The target was a putative snRNP Sm-like protein, from a family known for forming RNA-binding rings. The site spanned a largely polar stretch of helix, the loop after it, and neighbouring strands bearing several hydrophobic side chains.

Target sequence: MLERGLMGQRPLDILNESLNGPVIVKLKDGRVFRGELQGYDIHMNLVMDKTEEVAEGAVARNIGTVIVRGDNVVYISP

The binder was an antibody Fv, with its heavy chain (HC) and light chain (LC) each numbered sequentially.

Starting design: VH: QVQLVQSGAEVKKPGSSVKVSCKASGGSFSITGVSWVRQAPGQGLEWMGGIFRVFGVINYAQKFQGRVTITADESSAYMELSSLRSEDTAVYYCATAKFTGIGYLLEYWGQGTLVTVSS VL: DIQMTQSPSTLSASVGDRVTITCRASQNIKKYLAWYQQKPGKAPNLLIYKASKLHTGVPSRFSGSGSGTEFTLTISSLQPDDLATYYCQQGYGPPTFGQGTKVEVK

Computed backbone of the complex, before any changes:
Amino acid sequence: MLERGLMGQRPLDILNESLNGPVIVKLKDGRVFRGELQGYDIHMNLVMDKTEEVAEGAVARNIGTVIVRGDNVVYISP
Amino acid sequence: QVQLVQSGAEVKKPGSSVKVSCKASGGSFSITGVSWVRQAPGQGLEWMGGIFRVFGVINYAQKFQGRVTITADESSAYMELSSLRSEDTAVYYCATAKFTGIGYLLEYWGQGTLVTVSS
Amino acid sequence: DIQMTQSPSTLSASVGDRVTITCRASQNIKKYLAWYQQKPGKAPNLLIYKASKLHTGVPSRFSGSGSGTEFTLTISSLQPDDLATYYCQQGYGPPTFGQGTKVEVK
């Protein structure tokens, strides 16, 4: 059995490395959120805390706790 | 930091049900999941199930499927175990949980609730 | 279910000793592994998650390592306060715990 070939890194594994740590999330409508990753599901829906919206290189507003639906995400960066 | 405070010890007869409560203070269950874990006297830890309201997720360990019901609102979580037997004598813990797809990370635990099942 | 097996079941060591506890998973769980400490009469406390990440407030003498199916908890210099039972838990699927390792301090 070739278990090593089945153990490749998956998108959820990358999210798990960021649990309780910083993430940056780009949304389909162009907004950029940064905050702490507090949880996720198999659809890459995210719970973020201490979340800020970033616009034009600066904090546009403080959001706090937000649920980001996976289908609205362009990218997630640790 | 969230603290979890559980309801007091209970003595139950076989065939009855028990409902243990877990109240969050300094936080809530709005975005934080809750898992329930039990420990029979002198034994190890056994996960029973968990609820993650923000994702609409409730999971039960196969062993308890059909006997356990887990619910929660913003400040409290509940675990009800039915058709009690003597082997259900245990300390029941709630714990805050972060959902990681199918699994859970259990971070902060309540003080435990002793449930004794005897005739 | 993913089975978690700890060894040893019990160990006795002196203050200052290096203590190592192992945990084996029945299948590859990558780094979805947590360690808990349970002192007598108390609730468990999270020590380590993501196999090697120290939880907030945990003393630096605790460390974790491993990936895949084999994981290790190390206490670099055992203290009297470390009298406890230690449990591993996988979070790759529905949570399961190892059977525990009771650490006695001489």
């Amino acid at each position: 059995m070739l278990e090593r070939g089945l153990m490749g890194q998956r998108p959820l594994d990358i999210l798990n490395e960021s649990l309780n740590g910083p993430v940056i999330v780009k949304l389909k409508d162009g907004r950029v959120f940064r905050g702490e990753l507090q949880g996720y599901d198999i659809h890459m829906n995210l719970v973020m805390d201490k979340t800020e919206e970033v616009a034009e290189g600066a904090v546009a507003r403080n959001i706090g706790t937000v649920i980001v639906r996976g289908d609205n995400v362009v990218y997630i960066s640790p | 930091q969230v603290q979890l405070v559980q309801s007091g010890a209970e003595v139950k007869k076989p065939g009855s049900s028990v409902k243990v409560s877990c109240k969050a203070s300094g936080g809530s269950f709005s975005i934080t999941g809750v898992s329930w874990v039990r420990q029979a006297p002198g034994q190890g830890l056994e996960w029973m199930g968990g609820i993650f309201r923000v994702f609409g997720v409730i999971n039960y360990a196969q062993k308890f499927q059909g006997r356990v019901t887990i619910t929660a609102d913003e400040s409290s979580a509940y675990m009800e175990l039915s058709s009690l037997r003597s082997e259900d004598t245990a300390v029941y813990y709630c714990a805050t949980a972060k959902f990681t797809g199918i699994g859970y990370l259990l971070e902060y635990w309540g003080q435990g609730t002793l449930v004794t099942v005897s005739s | 279910d993913i089975q978690m097996t700890q060894s040893p079941s019990t160990l006795s060591a002196s203050v200052g000793d290096r203590v190592t506890i192992t945990c084996r998973a029945s299948q590859n769980i990558k780094k979805y592994l947590a360690w808990y400490q349970q002192k007598p009469g108390k609730a468990p406390n999270l020590l380590i998650y993501k196999a090697s990440k120290l939880h907030t407030g945990v003393p630096s003498r605790f460390s974790g390592s491993g990936s895949g199916t084999e994981f290790t908890l190390t206490i670099s210099s055992l203290q009297p306060d470390d009298l406890a039972t230690y449990y591993c838990q996988q979070g790759y699927g529905p949570p399961t715990f190892g059977q525990g390792t009771k650490v006695e301090v001489k």

All structures and binding outcomes here were computed, and none was measured.

At the start, HC Phe55 lay against the strands around target Tyr40 and Val47. The third HC loop reached target Leu19, Asn20, Gln38 and Tyr40, while the LC faced the helix around target Asp13, Asn16 and Glu17.

## Trial 1: HC 99 and LC 50

The first trial combined HC Phe99→Tyr with LC Lys50→His, and the pair was predicted to improve binding. Tyr99 kept the backbone hydrogen bond to target Tyr40 and the contact with target Asp41. Lys50 had bonded to the backbone of target Glu17 and Leu19, whereas His50 bonded to target Asn16 and rested against both Asn16 and Glu17. LC Lys53 picked up the Glu17 backbone bond, and LC Tyr49 lost its bond to target Asn20. Neither substitution could be credited alone, and both were carried forward.

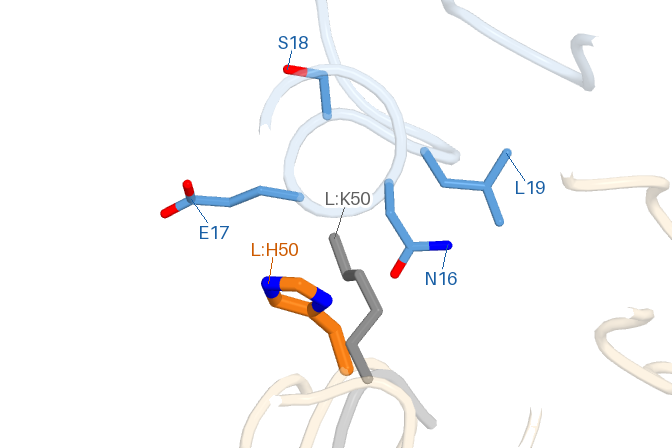
LC Lys50→His is shown with the old side chain in gray, the new one in orange, and target Asn16, Glu17, Ser18 and Leu19 in blue. Dashes in these pictures mark polar contacts in a single prediction; the text goes by what most predictions agree on, which may be fewer bonds.

## Trial 2: HC 101

HC Gly101→Met ranked far worse than the best design so far and was dropped. Glycine had formed a backbone-to-backbone hydrogen bond with target Tyr40, but the variant could not be placed reliably. Backbones that approach so closely probably leave little room for a side chain.

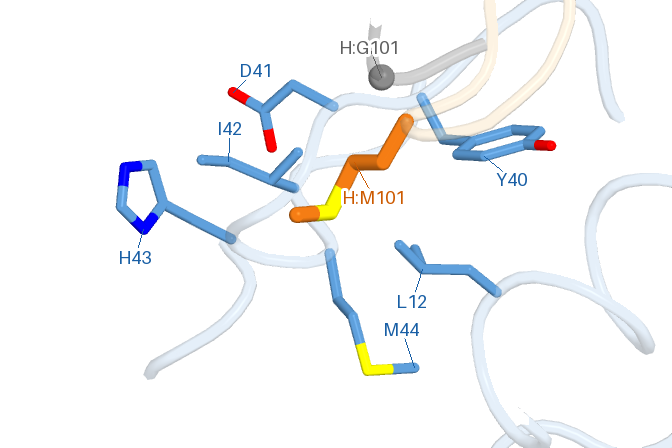
HC Gly101→Met is laid onto the earlier pose, near target Leu12 and Tyr40 through Met44.

## Trial 3: HC 55 and 99

Together, HC Phe55→Tyr and HC Tyr99→Trp underperformed badly in silico and were discarded. Phe55 had touched target Tyr40, Asp41, Asn45 and Val47, and Tyr99 had met the first two of these. No dependable pose emerged to show whether the added hydroxyl, the larger ring or both were responsible.

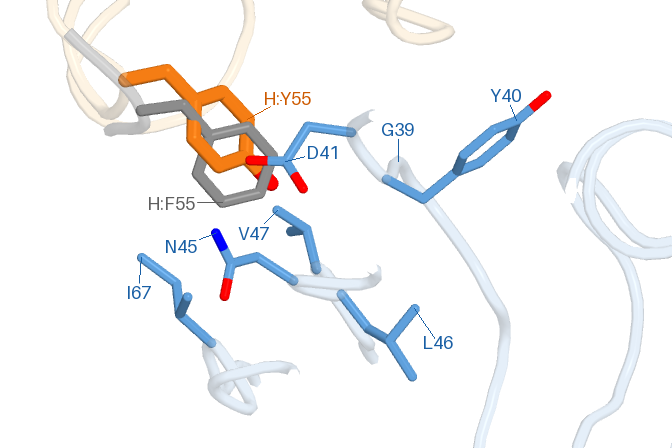
HC Phe55→Tyr appears beside target Tyr40, Asp41, Asn45 and Val47.

## Trial 4: HC 100 and LC 50

HC Thr100→Ile with LC His50→Asp came out behind in the prediction, so neither stayed. Ile100 kept contact with target Tyr40 and reached target Leu19, but HC Lys98 and Leu105 lost that leucine. Asp50 still bonded to target Asn16, yet gave up the histidine's packing and put a negative charge near target Glu17. Either change could have contributed.

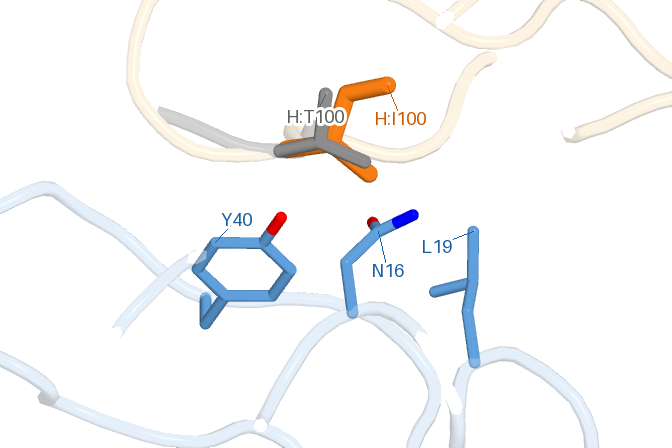
HC Thr100→Ile is drawn with target Asn16, Leu19 and Tyr40.

## Trial 5: HC 98 and 101

With HC Lys98→Ile and HC Gly101→Tyr, the design was much less likely to bind, by the model, and was set aside. Its position on the target was uncertain. Isoleucine cannot reproduce the lysine side chain's hydrogen bonds to target Asn20 and Gln38, and tyrosine may have crowded the backbone contact with target Tyr40.

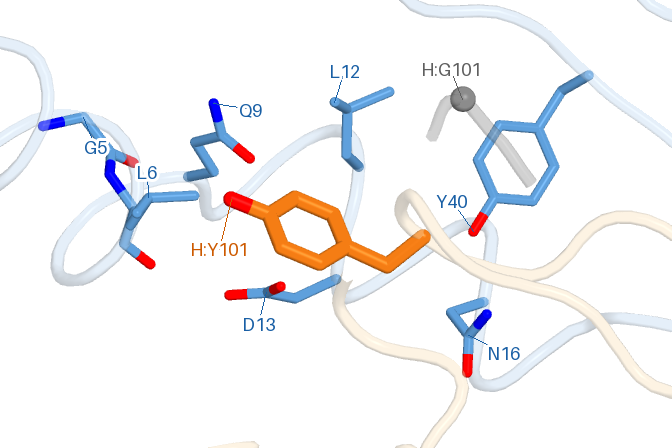
HC Gly101→Tyr is overlaid on the earlier pose, near target Leu12, Asp13, Asn16 and Tyr40.

## Trial 6: HC 58 and 106

HC Ile58→Thr and HC Leu106→Ala together outperformed the best design so far in silico, and both were kept. Neither position touched the target consistently, before or after, so the contacts did not explain the gain. Smaller side chains may have let the loops settle differently.

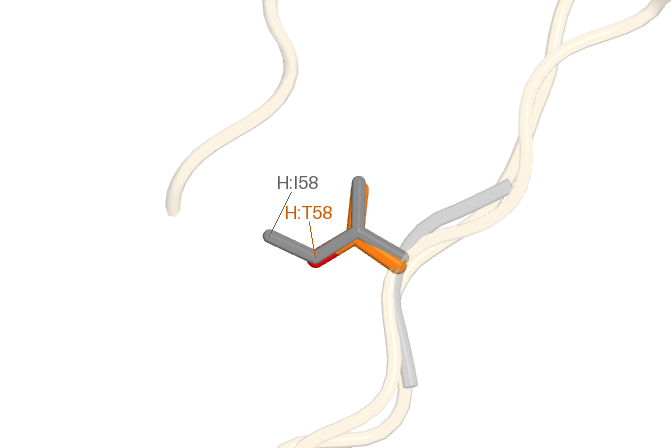
HC Ile58→Thr is shown with no target residue close enough to draw.

## Trial 7: HC 55 and 101

Pairing HC Phe55→Leu with HC Gly101→Ile was predicted to impair binding severely, and the pair was rejected. It removed an aromatic ring from the target's strands and added a branched side chain where glycine had bonded to target Tyr40. The pose was unreliable, and the two effects could not be separated.

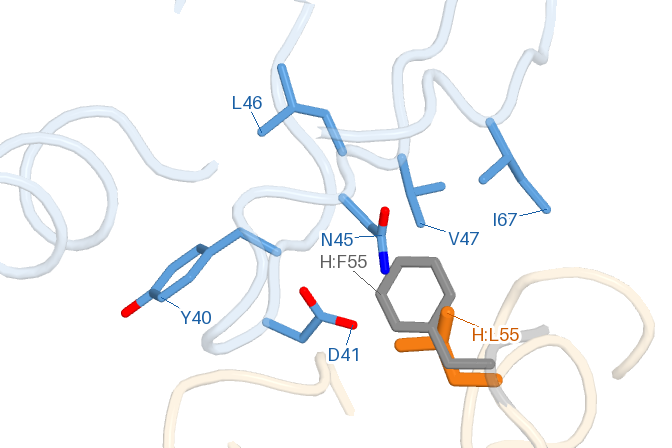
HC Phe55→Leu is seen with target Tyr40, Asp41, Asn45 and Val47.

## Trial 8: HC 52

HC Phe52→Ser ranked better and joined the best design so far. Neither residue made a lasting contact with the target, so the benefit was presumably indirect. A small polar side chain might have suited the shape of the loop carrying HC Val54 and Phe55.

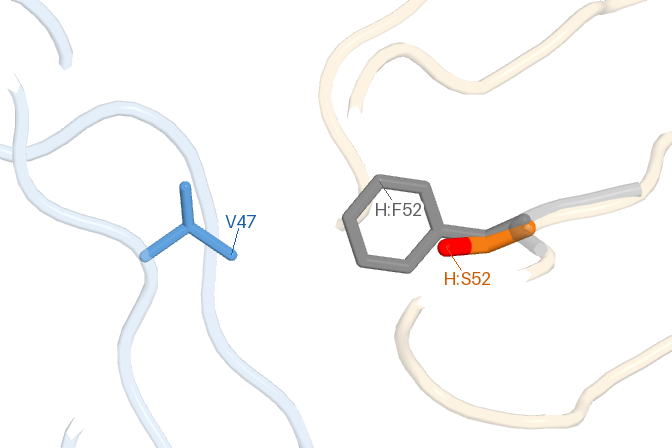
HC Phe52→Ser is shown with target Val47.

## Trial 9: HC 100 and LC 52

HC Thr100→Ile returned alongside LC Ser52→Asp, and the combination underperformed in silico and was dropped. LC position 52 had no stable target contact in either form. Ile100 again added target Leu19 to its Tyr40 contact while HC Leu105 lost Leu19, suggesting competition for one hydrophobic spot, although the isoleucine's effect was not isolated.

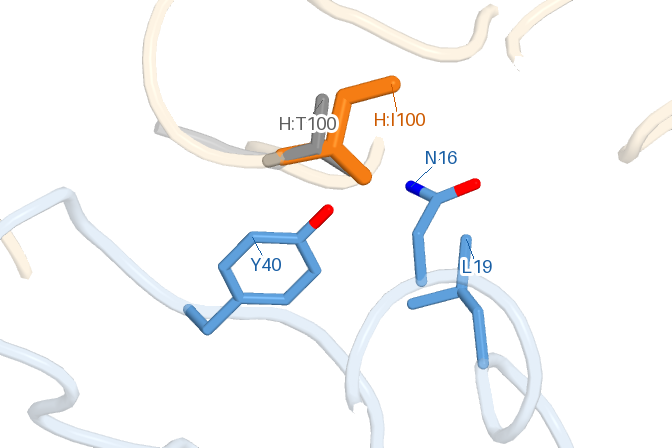
HC Thr100→Ile appears near target Asn16, Leu19 and Tyr40.

## Trial 10: LC 92

LC Tyr92→Thr left the ranking about the same and was not adopted. The tyrosine had touched target Arg10 in the starting design, but by now it had no regular partner on the target, and threonine found none either. The ring seemed dispensable.

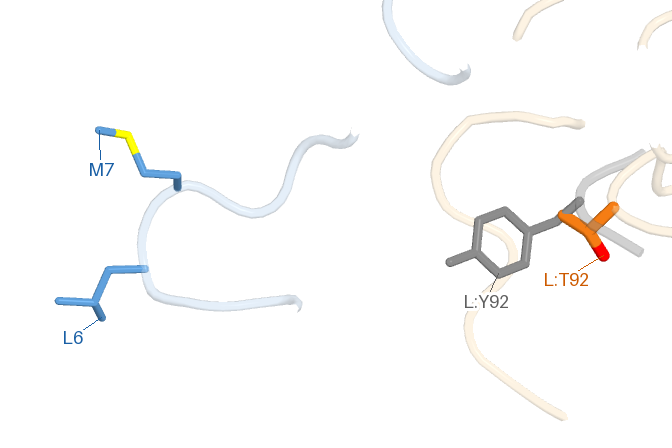
LC Tyr92→Thr is drawn with target Leu6 and Met7.

## Trial 11: HC 98 and LC 32

HC Lys98→Gln plus LC Tyr32→Val fell far behind in the prediction, and neither was retained. Glutamine preserved hydrogen bonds to target Asn20 and Gln38, but lacked the positive charge and the packing against Asn20. HC Glu107 also lost its bond to that asparagine. Val32 still touched target Asn16, but the tyrosine's hydrogen bond and packing with target Asp13 disappeared. Two polar patches were disturbed at once, so the blame could not be divided.

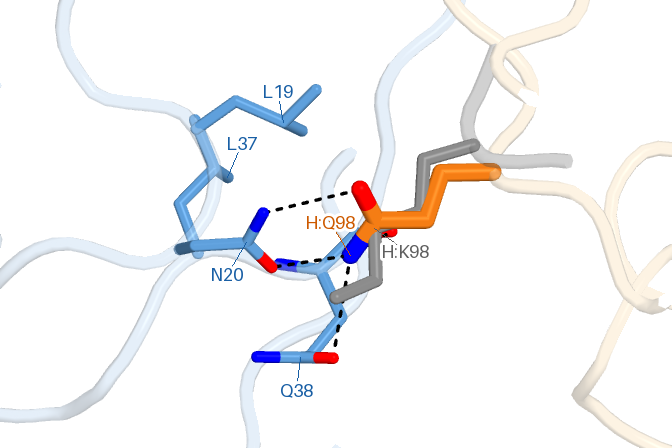
HC Lys98→Gln is shown among target Leu19, Asn20, Leu37 and Gln38.

## Trial 12: LC 28 and 92

LC Asn28→Asp with LC Tyr92→Thr came out roughly level in the prediction, leaving the best design so far unchanged. Neither position engaged the target steadily in either form, which fitted their apparent tolerance.

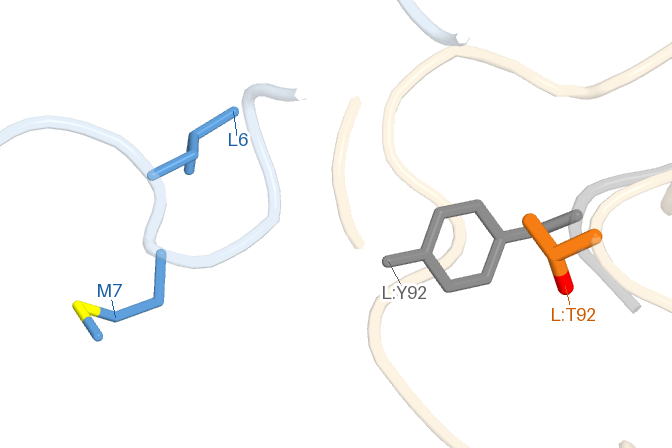
LC Tyr92→Thr appears beside target Leu6 and Met7.

## Trial 13: HC 55

On its own, HC Phe55→Thr ranked far worse and was discarded. The ring had covered target Gly39, Tyr40, Asp41, Asn45 and Val47, whereas threonine only grazed Asp41. HC Leu105 also lost target Leu19. A short polar side chain was apparently unable to cover this broad patch.

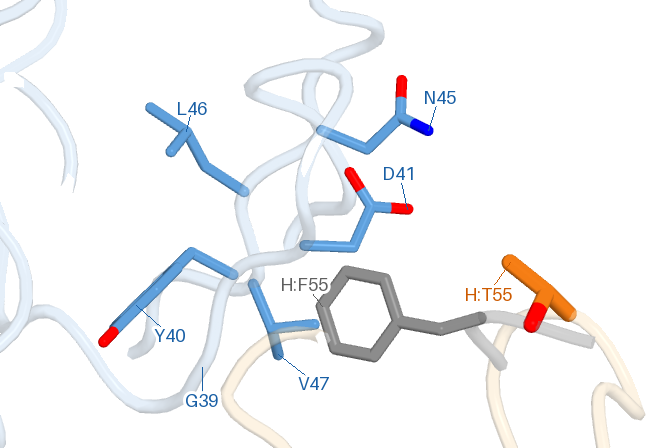
HC Phe55→Thr is seen with target Gly39 through Asp41 and Asn45 through Val47.

## Trial 14: HC 101

HC Gly101→Ile alone made binding far less likely, by the model, so glycine stayed. As with methionine, a pose with a backbone bond to target Tyr40 gave way to an uncertain placement. The loop probably depended on glycine's small size or its unusual backbone freedom.

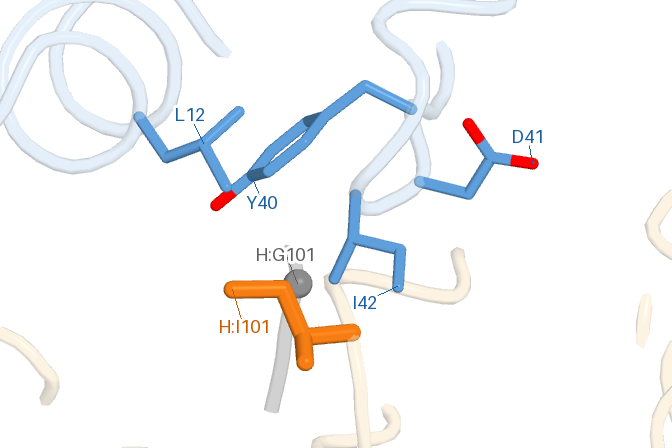
HC Gly101→Ile is drawn near target Leu12, Tyr40, Asp41 and Ile42.

## Trial 15: HC 98

HC Lys98→His was predicted to impair binding and was not kept. Histidine bonded to target Asn20 and the backbone of target Gln38, but it lost lysine's packing against Asn20. LC Tyr49 shifted from Asn20 to target Leu19, which HC Leu105 no longer touched. A long, flexible, charged side chain seemed to fit here better than a rigid ring.

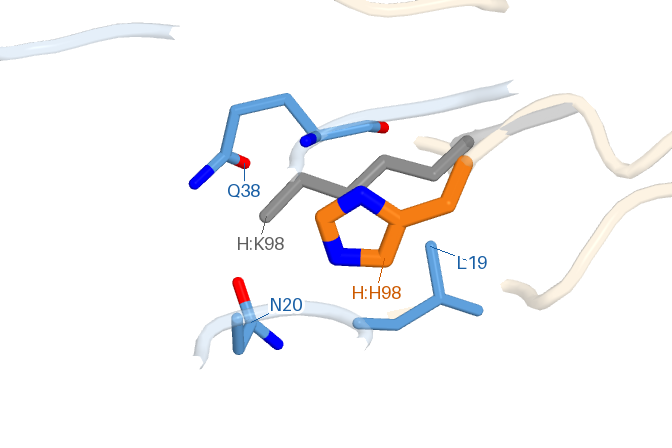
HC Lys98→His appears with target Leu19, Asn20 and Gln38.

## Trial 16: HC 105

The design carrying HC Leu105→Trp underperformed in silico and was set aside. Leucine had nestled against target Leu19, while tryptophan only brushed it and target Asn16. HC Thr100 gained contact with Leu19, evidently without compensating. Shape appeared to matter more than hydrophobic bulk.

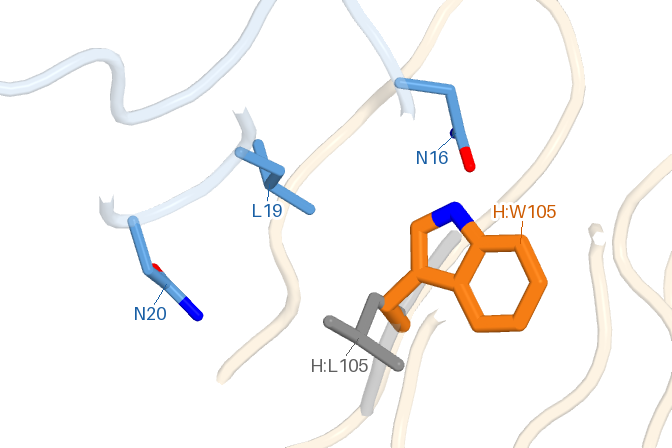
HC Leu105→Trp is shown near target Asn16, Leu19 and Asn20.

## Trial 17: HC 55 and LC 50

HC Phe55→Leu with LC His50→Thr ranked worse, and both were dropped. Leucine held on to target Tyr40, Asn45 and Val47 but lost Gly39 and Asp41. Thr50 bonded to the backbone of target Asn16 and touched target Glu17, but lost the packing against Asn16. Both smaller residues covered less of the target, so either may have contributed.

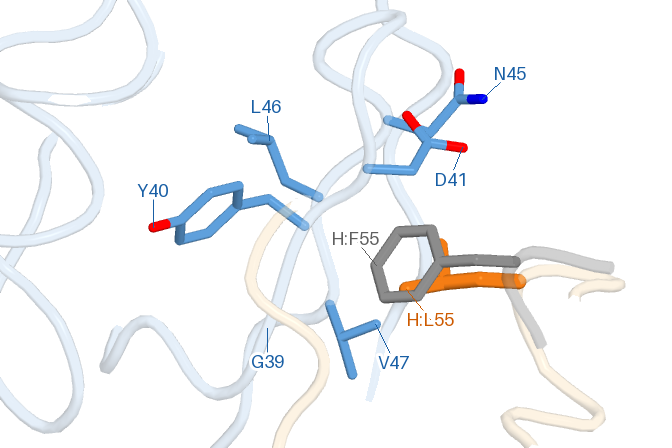
HC Phe55→Leu is drawn with target Gly39, Tyr40, Asp41, Asn45 and Val47.

## The final design and its lessons

The overall best design came from trial 8 and ranked far better than the start. It carried HC Phe52→Ser, Ile58→Thr, Phe99→Tyr and Leu106→Ala, plus LC Lys50→His. Its interface was predicted with moderate confidence.

Final design: VH: QVQLVQSGAEVKKPGSSVKVSCKASGGSFSITGVSWVRQAPGQGLEWMGGISRVFGVTNYAQKFQGRVTITADESSAYMELSSLRSEDTAVYYCATAKYTGIGYLAEYWGQGTLVTVSS VL: DIQMTQSPSTLSASVGDRVTITCRASQNIKKYLAWYQQKPGKAPNLLIYHASKLHTGVPSRFSGSGSGTEFTLTISSLQPDDLATYYCQQGYGPPTFGQGTKVEVK

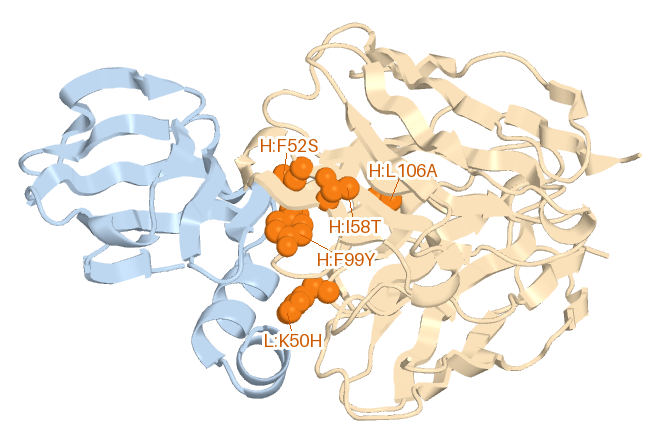
The whole final complex shows the target in pale blue, the binder in pale orange, and side chains that differ from the start as orange spheres.

On the target's strands, the predictions favored phenylalanine at HC 55 to cover the patch around Tyr40 and Val47, and glycine at HC 101, which joined HC 99 in bonding to the target's Tyr40 backbone. Around target Leu19, Asn20 and Gln38, they favored a long, hydrogen-bonding lysine at HC 98 and a moderately sized leucine at HC 105.

On the helix, the preferred design set LC Lys30 and Tyr32 against target Asp13, and LC His50 against target Asn16 and Glu17, though none of these was tested alone. Smaller residues just outside the interface also scored well, most clearly serine at HC 52.

The predictions argued against adding bulk at HC 101 or 105, shrinking HC 55, or replacing the lysine at HC 98. More tentatively, they disfavored isoleucine at HC 100, whose new contact with the target seemed to come at a neighbour's expense.